# Side-chain substitutions in a minibinder against a Hyphomicrobiales phosphohistidine phosphatase

Target sequence: MRRLYLIRHAKAEPGVGQDDYERALTSRGRADACRIVSALVASEPAPAVLIHSGALRTKQTAEIFAAHWPRRVELQEEIGLYDATKDMLFARACALSDSVDCVGLVGHNPGIGELAARLAGTGAHPELRRLAYKFPTCAVAVIDFDVAAWDDIDPGRGLLARFLTPAELEAETD

Starting binder, 67 residues: SRKKDEKVAKIWKDSAEEAIKQLRASKDPGERAMLIRRLQYILDFLRRKGIGSKATIELIEEVLRAA

Modelled complex:
Amino acid sequence: MRRLYLIRHAKAEPGVGQDDYERALTSRGRADACRIVSALVASEPAPAVLIHSGALRTKQTAEIFAAHWPRRVELQEEIGLYDATKDMLFARACALSDSVDCVGLVGHNPGIGELAARLAGTGAHPELRRLAYKFPTCAVAVIDFDVAAWDDIDPGRGLLARFLTPAELEAETD
Amino acid sequence: SRKKDEKVAKIWKDSAEEAIKQLRASKDPGERAMLIRRLQYILDFLRRKGIGSKATIELIEEVLRAA
Repeated sequence: MRRLYLIRHAKAEPGVGQDDYERALTSRGRADACRIVSALVASEPAPAVLIHSGALRTKQTAEIFAAHWPRRVELQEEIGLYDATKDMLFARACALSDSVDCVGLVGHNPGIGELAARLAGTGAHPELRRLAYKFPTCAVAVIDFDVAAWDDIDPGRGLLARFLTPAELEAETD
Repeated sequence: SRKKDEKVAKIWKDSAEEAIKQLRASKDPGERAMLIRRLQYILDFLRRKGIGSKATIELIEEVLRAA
């Protein structure tokens, strides 16, 4: 089995007067990231690796996530995830090392959300519907493939094991 | 598999061609710098995997030399 975490970076400051690449997370974005990863840690295994685009908002999201899991999570920076299309992200996922079976990508919309929707073919219907509707900042799609190699993943063949958003977690807390 | 490699290579080829079009049209230094980084990433990926056509690799190399 191969597990893929598809993560959109948390809420970032507007880019007024600064390079888009250097936009940092807001205080709300950091809080959302902490809440999301705490929910994941409660029931899901740590990814061996989180790959982010190098844009500061993806790096900071990945750092918060890695810090919360009790097992070591390696962080890798790849510029190819910056503003990548769903097809580029798919091609990258197919090329993941088979030495690791649980990997996360921390990327940008629309590519990251479109890839999640394209890969997820089965799962709980309310989660599939929410995934199809919108992939907000700090959303996480957890997708499982019953395959022996990353090169064997295909569109529509993923099980959506979880779909988490900050809004969903806030609604649950009253 | 060979069919998956061909599909992946086409995805990267199409992405490189789009980035080249955008680079040629862009006057913004920040955008140009990011497009150059994307093309370098695609080139390195295709070389490492051994899946890109010689023509695609040579096109990217030529564009990067000129940039």

The target is a phosphohistidine phosphatase from Hyphomicrobiales, possibly just one domain of the protein. The site centers on a target helix carrying D87, M88, F90, A91 and A95. To one side lies the stretch from E78 to T85, and to the other an acidic patch made of D151, D152 and D154. The binder starts with helices 1 and 2 laid against this surface.

All structures and binding effects here are a computer model's predictions, and none has been measured. Each variant is built on, and compared with, the best design so far, which I call the template.

## 1. I11->V

Introducing I11->V is predicted to lower binding to the target. In the template, the binder's I11 rests against target D87 and A91. With valine, the model finds no reliable bound arrangement, so there are no new contacts to compare.

Valine keeps the branching of isoleucine but is one carbon shorter. Alanine offers very little side chain to meet it, so the binder probably needs that extra reach. I11 stays.

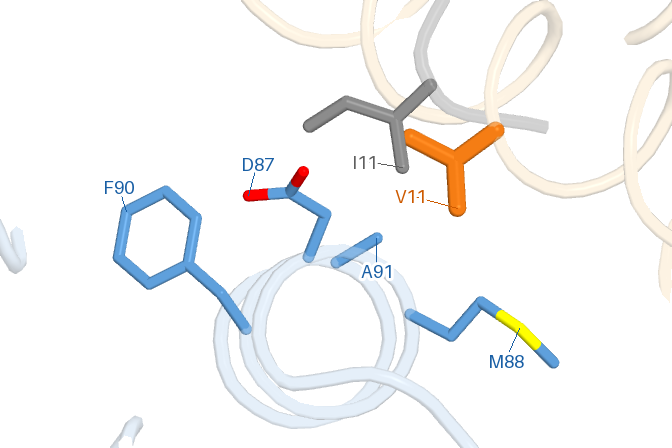
I11->V near target D87, M88, F90 and A91, with the old side chain in gray, the new one in orange and target residues in blue. Throughout, dashed lines are the polar contacts of just the one model drawn; the description keeps to bonds found in a majority of the models.

## 2. S15->E

Let's talk about S15->E. In the model, it helps binding. Serine at this helix 1 position only leans on target M88. Glutamate keeps that contact and also reaches target T85, packing against it and forming a hydrogen bond.

Elsewhere, binder I11 picks up target F90 and binder F45 picks up target R92. Binder M34 loses target Y21 and I79, and binder R38 gives up its hydrogen bond to the target's Y82 backbone. The new carboxylate also sits near the like charge of target D87, but the gains apparently outweigh these costs. This variant becomes the template.

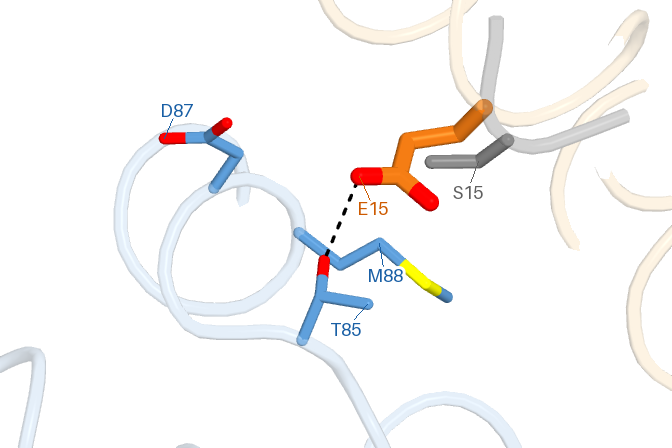
S15->E with target T85, D87 and M88.

## 3. K4->H/F45->L

The sequence containing K4->H/F45->L is predicted to bind much more loosely, and it has no convincing docked structure. The template's K4 packs against target D151, hydrogen bonds to the backbone of D151 and I153, and forms a salt bridge with D154. Binder F45, on helix 2, lies against target R92 and A95.

Histidine is shorter than lysine and mostly neutral, a poor match for an acidic patch, while leucine offers less surface than phenylalanine. Either could be responsible, and neither is carried forward.

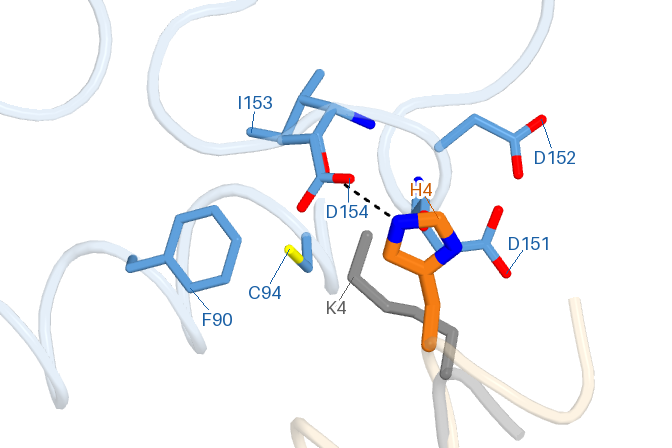
K4->H with target F90, C94, D151, D152, I153 and D154.

## 4. R38->W

Introducing R38->W is expected to lower binding sharply. Binder R38, on helix 2, donates a hydrogen bond to the backbone of target D83 and lies against target M88. With tryptophan, the model cannot place the binder with confidence.

Tryptophan has a donor too, but it is fixed in a broad, rigid ring. My reading is that the ring cannot fit beside M88 while pointing that donor at the loop backbone. The template keeps R38.

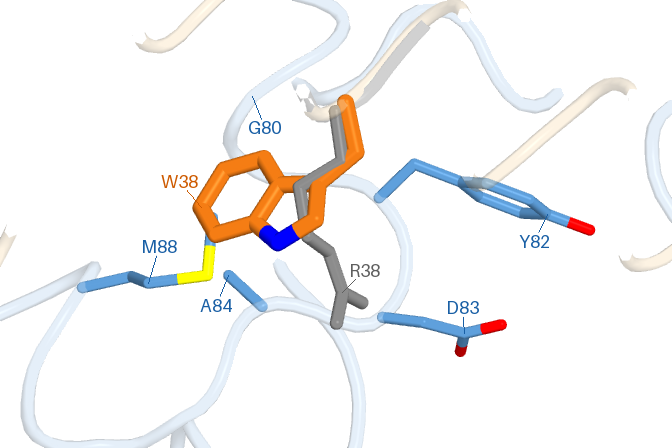
R38->W, laid onto the template's pose, with target G80, Y82, D83, A84 and M88.

## 5. R37->M

Let's talk about R37->M. The prediction is that it hurts binding. Arginine and methionine both touch target I79 from this helix 2 position, and the only contact lost is a distant one, between binder I11 and target F90.

The local contacts don't explain the drop. Removing a positive charge that faces an acidic region of the target may matter, but that is an inference. R37 is retained.

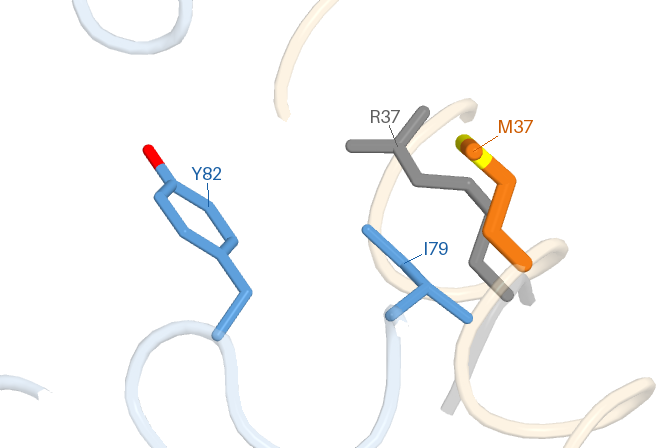
R37->M with target I79 and Y82.

## 6. R38->G

The sequence containing R38->G is modelled as binding far more loosely, with no dependable placement on the target. Glycine has no side chain to reach the backbone of target D83 or to cover target M88, and its flexibility tends to destabilize helices.

Taken with the tryptophan result, this suggests that avoiding bulk is not enough: the position needs a side chain of suitable shape and reach. The template is unchanged.

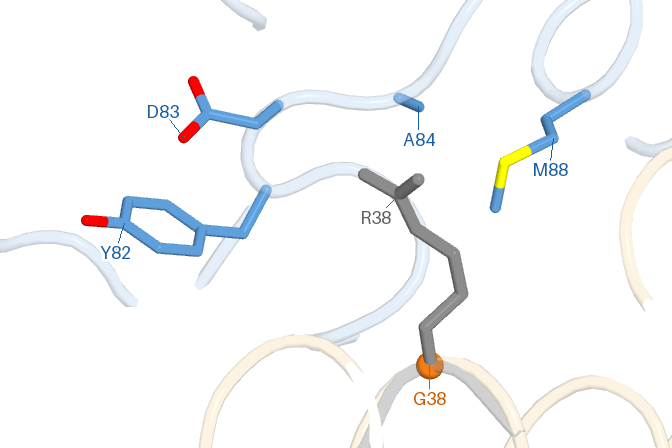
R38->G, laid onto the template's pose, with target Y82, D83, A84 and M88.

## 7. D5->I/R37->E

Introducing D5->I/R37->E is predicted to lower binding greatly. In this template, binder D5 has no consistent contact with the target, while binder R37 touches target I79. The variant yields no trustworthy complex.

Reversing the charge at position 37 near target E78 and D83 is a plausible cause, and it would fit the loss seen with methionine. However, D5->I is not tested alone and could contribute. Both substitutions are dropped.

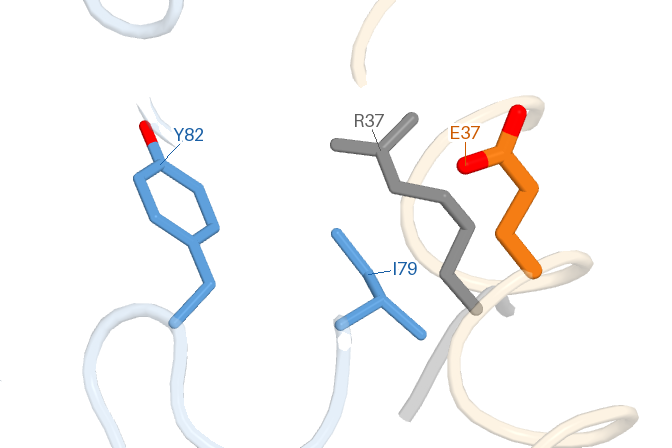
R37->E with target I79 and Y82.

## 8. W12->L

Let's talk about W12->L. It helps predicted binding. The binder's tryptophan covers target M88 and A91, whereas leucine touches only A91. New contacts appear elsewhere: binder K4 with target D152, binder M34 with target D83, and binder R37 with target Y82. Binder Y41 loses its hydrogen bond to target E78.

Leucine is hydrophobic and comfortable in a helix, and its smaller size may let both binder helices settle better on the site. This variant is the new template.

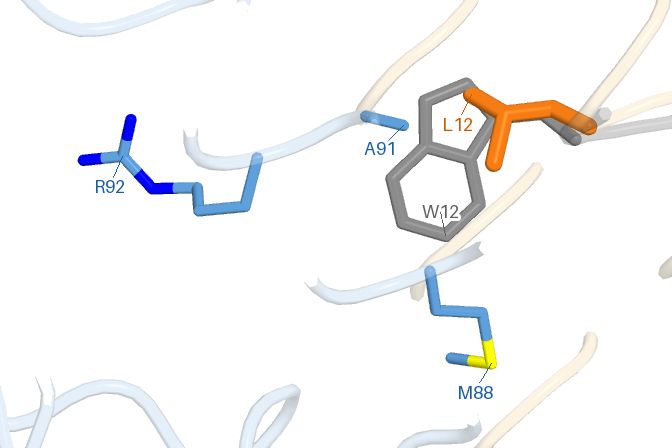
W12->L with target M88, A91 and R92.

## 9. R38->Q

The sequence containing R38->Q is predicted to bind about as tightly as the template. Glutamine preserves arginine's hydrogen bond to the target's D83 backbone and its contact with M88, and it also packs against D83.

So the positive charge looks dispensable here. Arginine and glutamine share a flexible, unbranched stem ending in a hydrogen bond donor, which neither tryptophan nor glycine provides. With no clear gain, the template keeps R38.

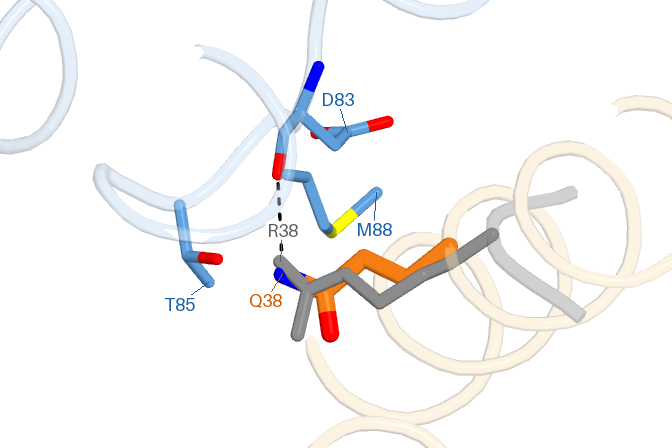
R38->Q with target D83, T85 and M88.

## 10. S1->N

Introducing S1->N is expected to leave binding essentially intact. Binder S1 makes a backbone hydrogen bond to target D151, while asparagine holds no lasting contact. Binder K7 gains a hydrogen bond to the D151 backbone, and the contacts of binder K4 with target D152 and binder F45 with target A91 disappear.

Chain ends are often mobile, and this one seems able to trade contacts at little cost. S1 stays.

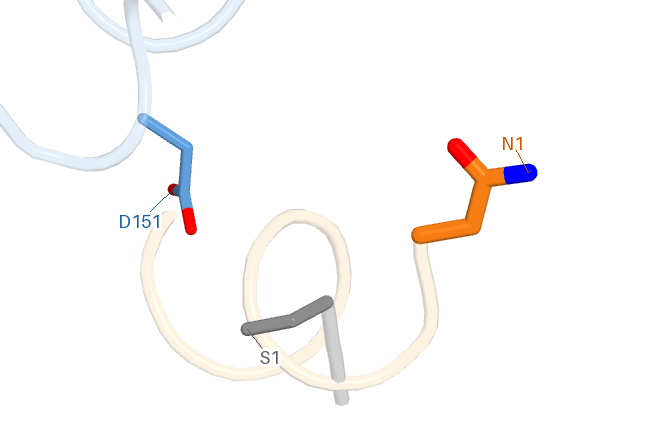
S1->N with target D151.

## 11. L12->I/R38->V

Let's talk about L12->I/R38->V. In the model it hurts binding badly, leaving no well-defined complex. The template has binder L12 against target A91, and binder R38 against target M88 and the D83 backbone.

Both replacements branch at the beta carbon, which helices accommodate less readily. Valine is also short and has no side-chain donor for the D83 backbone. That fits the other results at position 38, although L12->I may share the blame. Neither is kept.

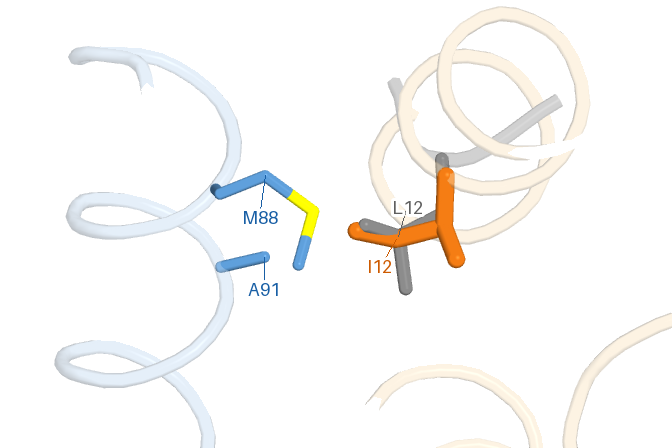
L12->I with target M88 and A91.

## 12. L59->K

The sequence containing L59->K shows about the same computed binding. Position 59 is on binder helix 3, and neither leucine nor lysine engages the target from there. Binder K4 loses its packing against target D152, with little apparent consequence.

Positive charge added this far from the site seems to buy nothing. The template keeps L59.

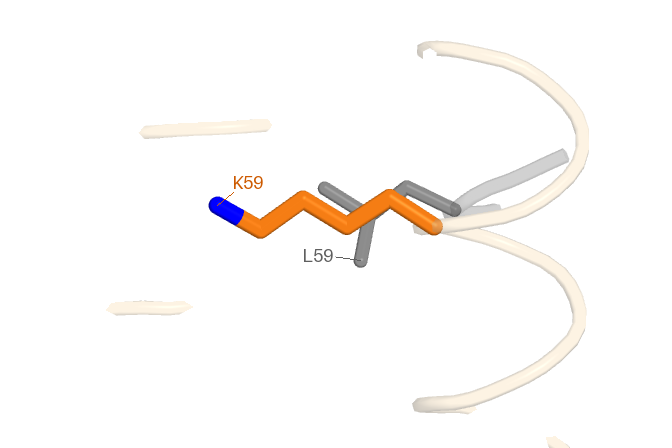
L59->K, with no target residue close enough to draw.

## 13. F45->Y

Introducing F45->Y is predicted to raise binding substantially. The binder's phenylalanine sits against target A91, R92 and A95, yet tyrosine only grazes A95, so the local contacts don't account for the gain.

Helix 1 changes too. Binder K3 forms salt bridges with target D151 and D152, and binder K4 gains target A95 while losing D152. The hydrogen bond from binder S1 to target D151 goes, as does the packing of binder E15 on target T85. Perhaps the added hydroxyl favors a more exposed ring position and shifts how the binder sits. This variant becomes the template.

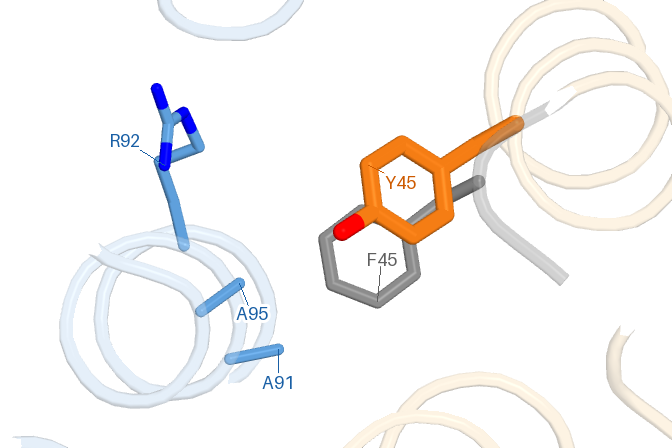
F45->Y with target A91, R92 and A95.

## 14. A19->L/R38->Q

Let's talk about A19->L/R38->Q. The pair helps binding in the model. Binder A19, on helix 1, has no regular target contact, while leucine just brushes target T85 and M88. Binder Q38 again keeps the D83 backbone hydrogen bond and the M88 contact, and adds packing on D83. Binder I42 now meets target M88, while binder E15 leaves M88 and binder K7 leaves target F90.

Better hydrophobic enclosure of M88 is a reasonable explanation. R38->Q alone was neutral, which hints at a role for leucine, but that was on an earlier template and A19->L is never isolated. Both are carried forward.

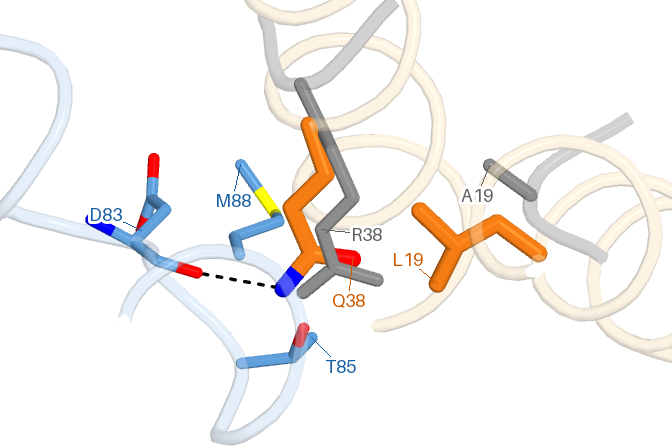
A19->L/R38->Q with target D83, T85 and M88.

## 15. K3->E

The sequence containing K3->E is predicted to bind with roughly unchanged tightness. Binder K3 pairs with target D151 and D152, whereas glutamate loses those salt bridges and makes only glancing contact with D151.

Exposed salt bridges often contribute little because water competes for both partners. The result also suggests that K3's salt bridges are not the main source of the gain from F45->Y. K3 remains.

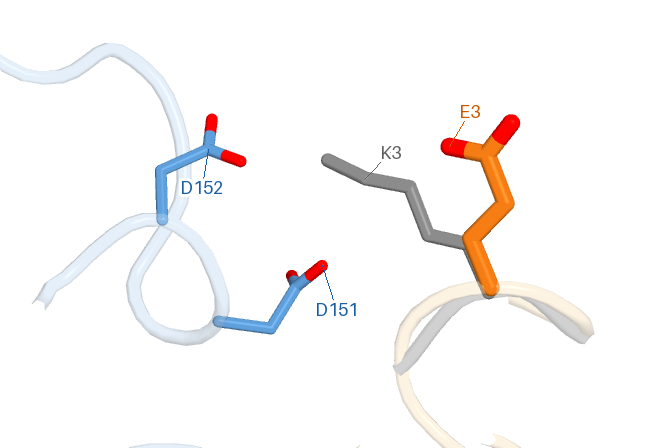
K3->E with target D151 and D152.

## 16. Y41->M

Introducing Y41->M is expected to leave binding about where it is. Binder Y41, on helix 2, lies against target G80 and M88. Methionine keeps both and adds target A84, while binder Q38 loses its packing on target D83.

A flexible nonpolar chain seems to cover this patch as well as the aromatic ring does. The template keeps Y41.

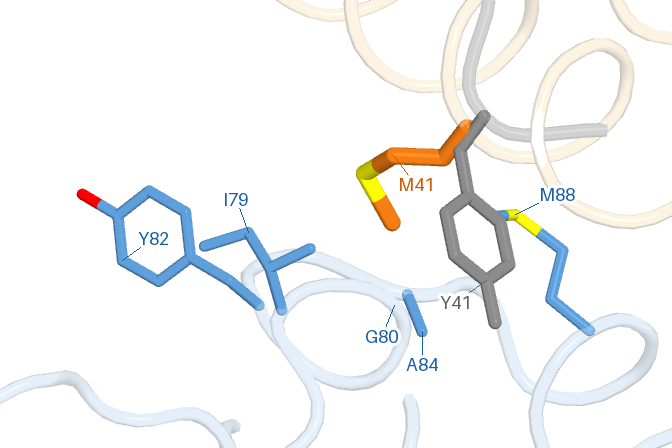
Y41->M with target I79, G80, Y82, A84 and M88.

## What the predictions favor for this target

The best design is variant 14, carrying W12->L/S15->E/A19->L/R38->Q/F45->Y. Its modelled interface is confident, and its predicted binding is far better than the starting binder's.

Final sequence: SRKKDEKVAKILKDEAEELIKQLRASKDPGERAMLIRQLQYILDYLRRKGIGSKATIELIEEVLRAA

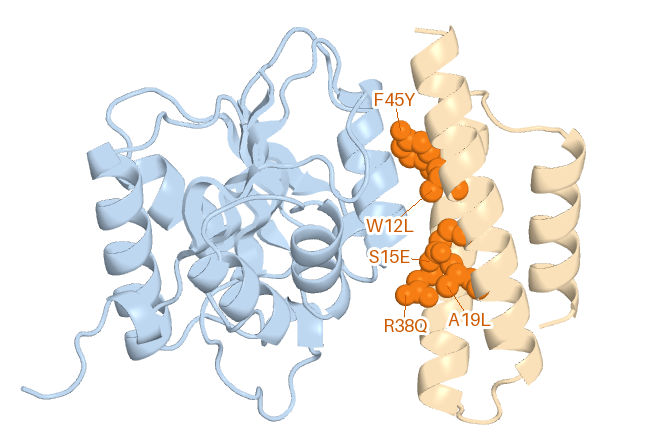
The whole final complex, with the target in pale blue, the binder in pale orange and side chains that differ from the start as orange spheres.

The predictions favor a hydrophobic center on the target helix. Binder V8 meets target C94 and A95, binder I11 covers target D87, F90 and A91, and binder Y41 and I42 flank target M88. Position 11 prefers isoleucine to valine, position 12 prefers leucine to tryptophan, and position 41 accepts tyrosine or methionine. At the edge, tyrosine is strongly favored at 45, for reasons that remain unclear.

Along the target's D83 to T85 loop, the models favor polar side chains with reach: binder E15 for T85, binder R37 for a salt bridge with D83, and glutamine or arginine at 38 for the D83 backbone. At the other end, binder K4 forms salt bridges with target D98 and D151, and binder K7 with target D154, although neither lysine is tested alone. Binder positions 1, 3 and 59 tolerate the substitutions tried.

The changes to avoid, on these predictions, are shortening I11, removing the positive charge at 37, and putting tryptophan, glycine or probably valine at 38.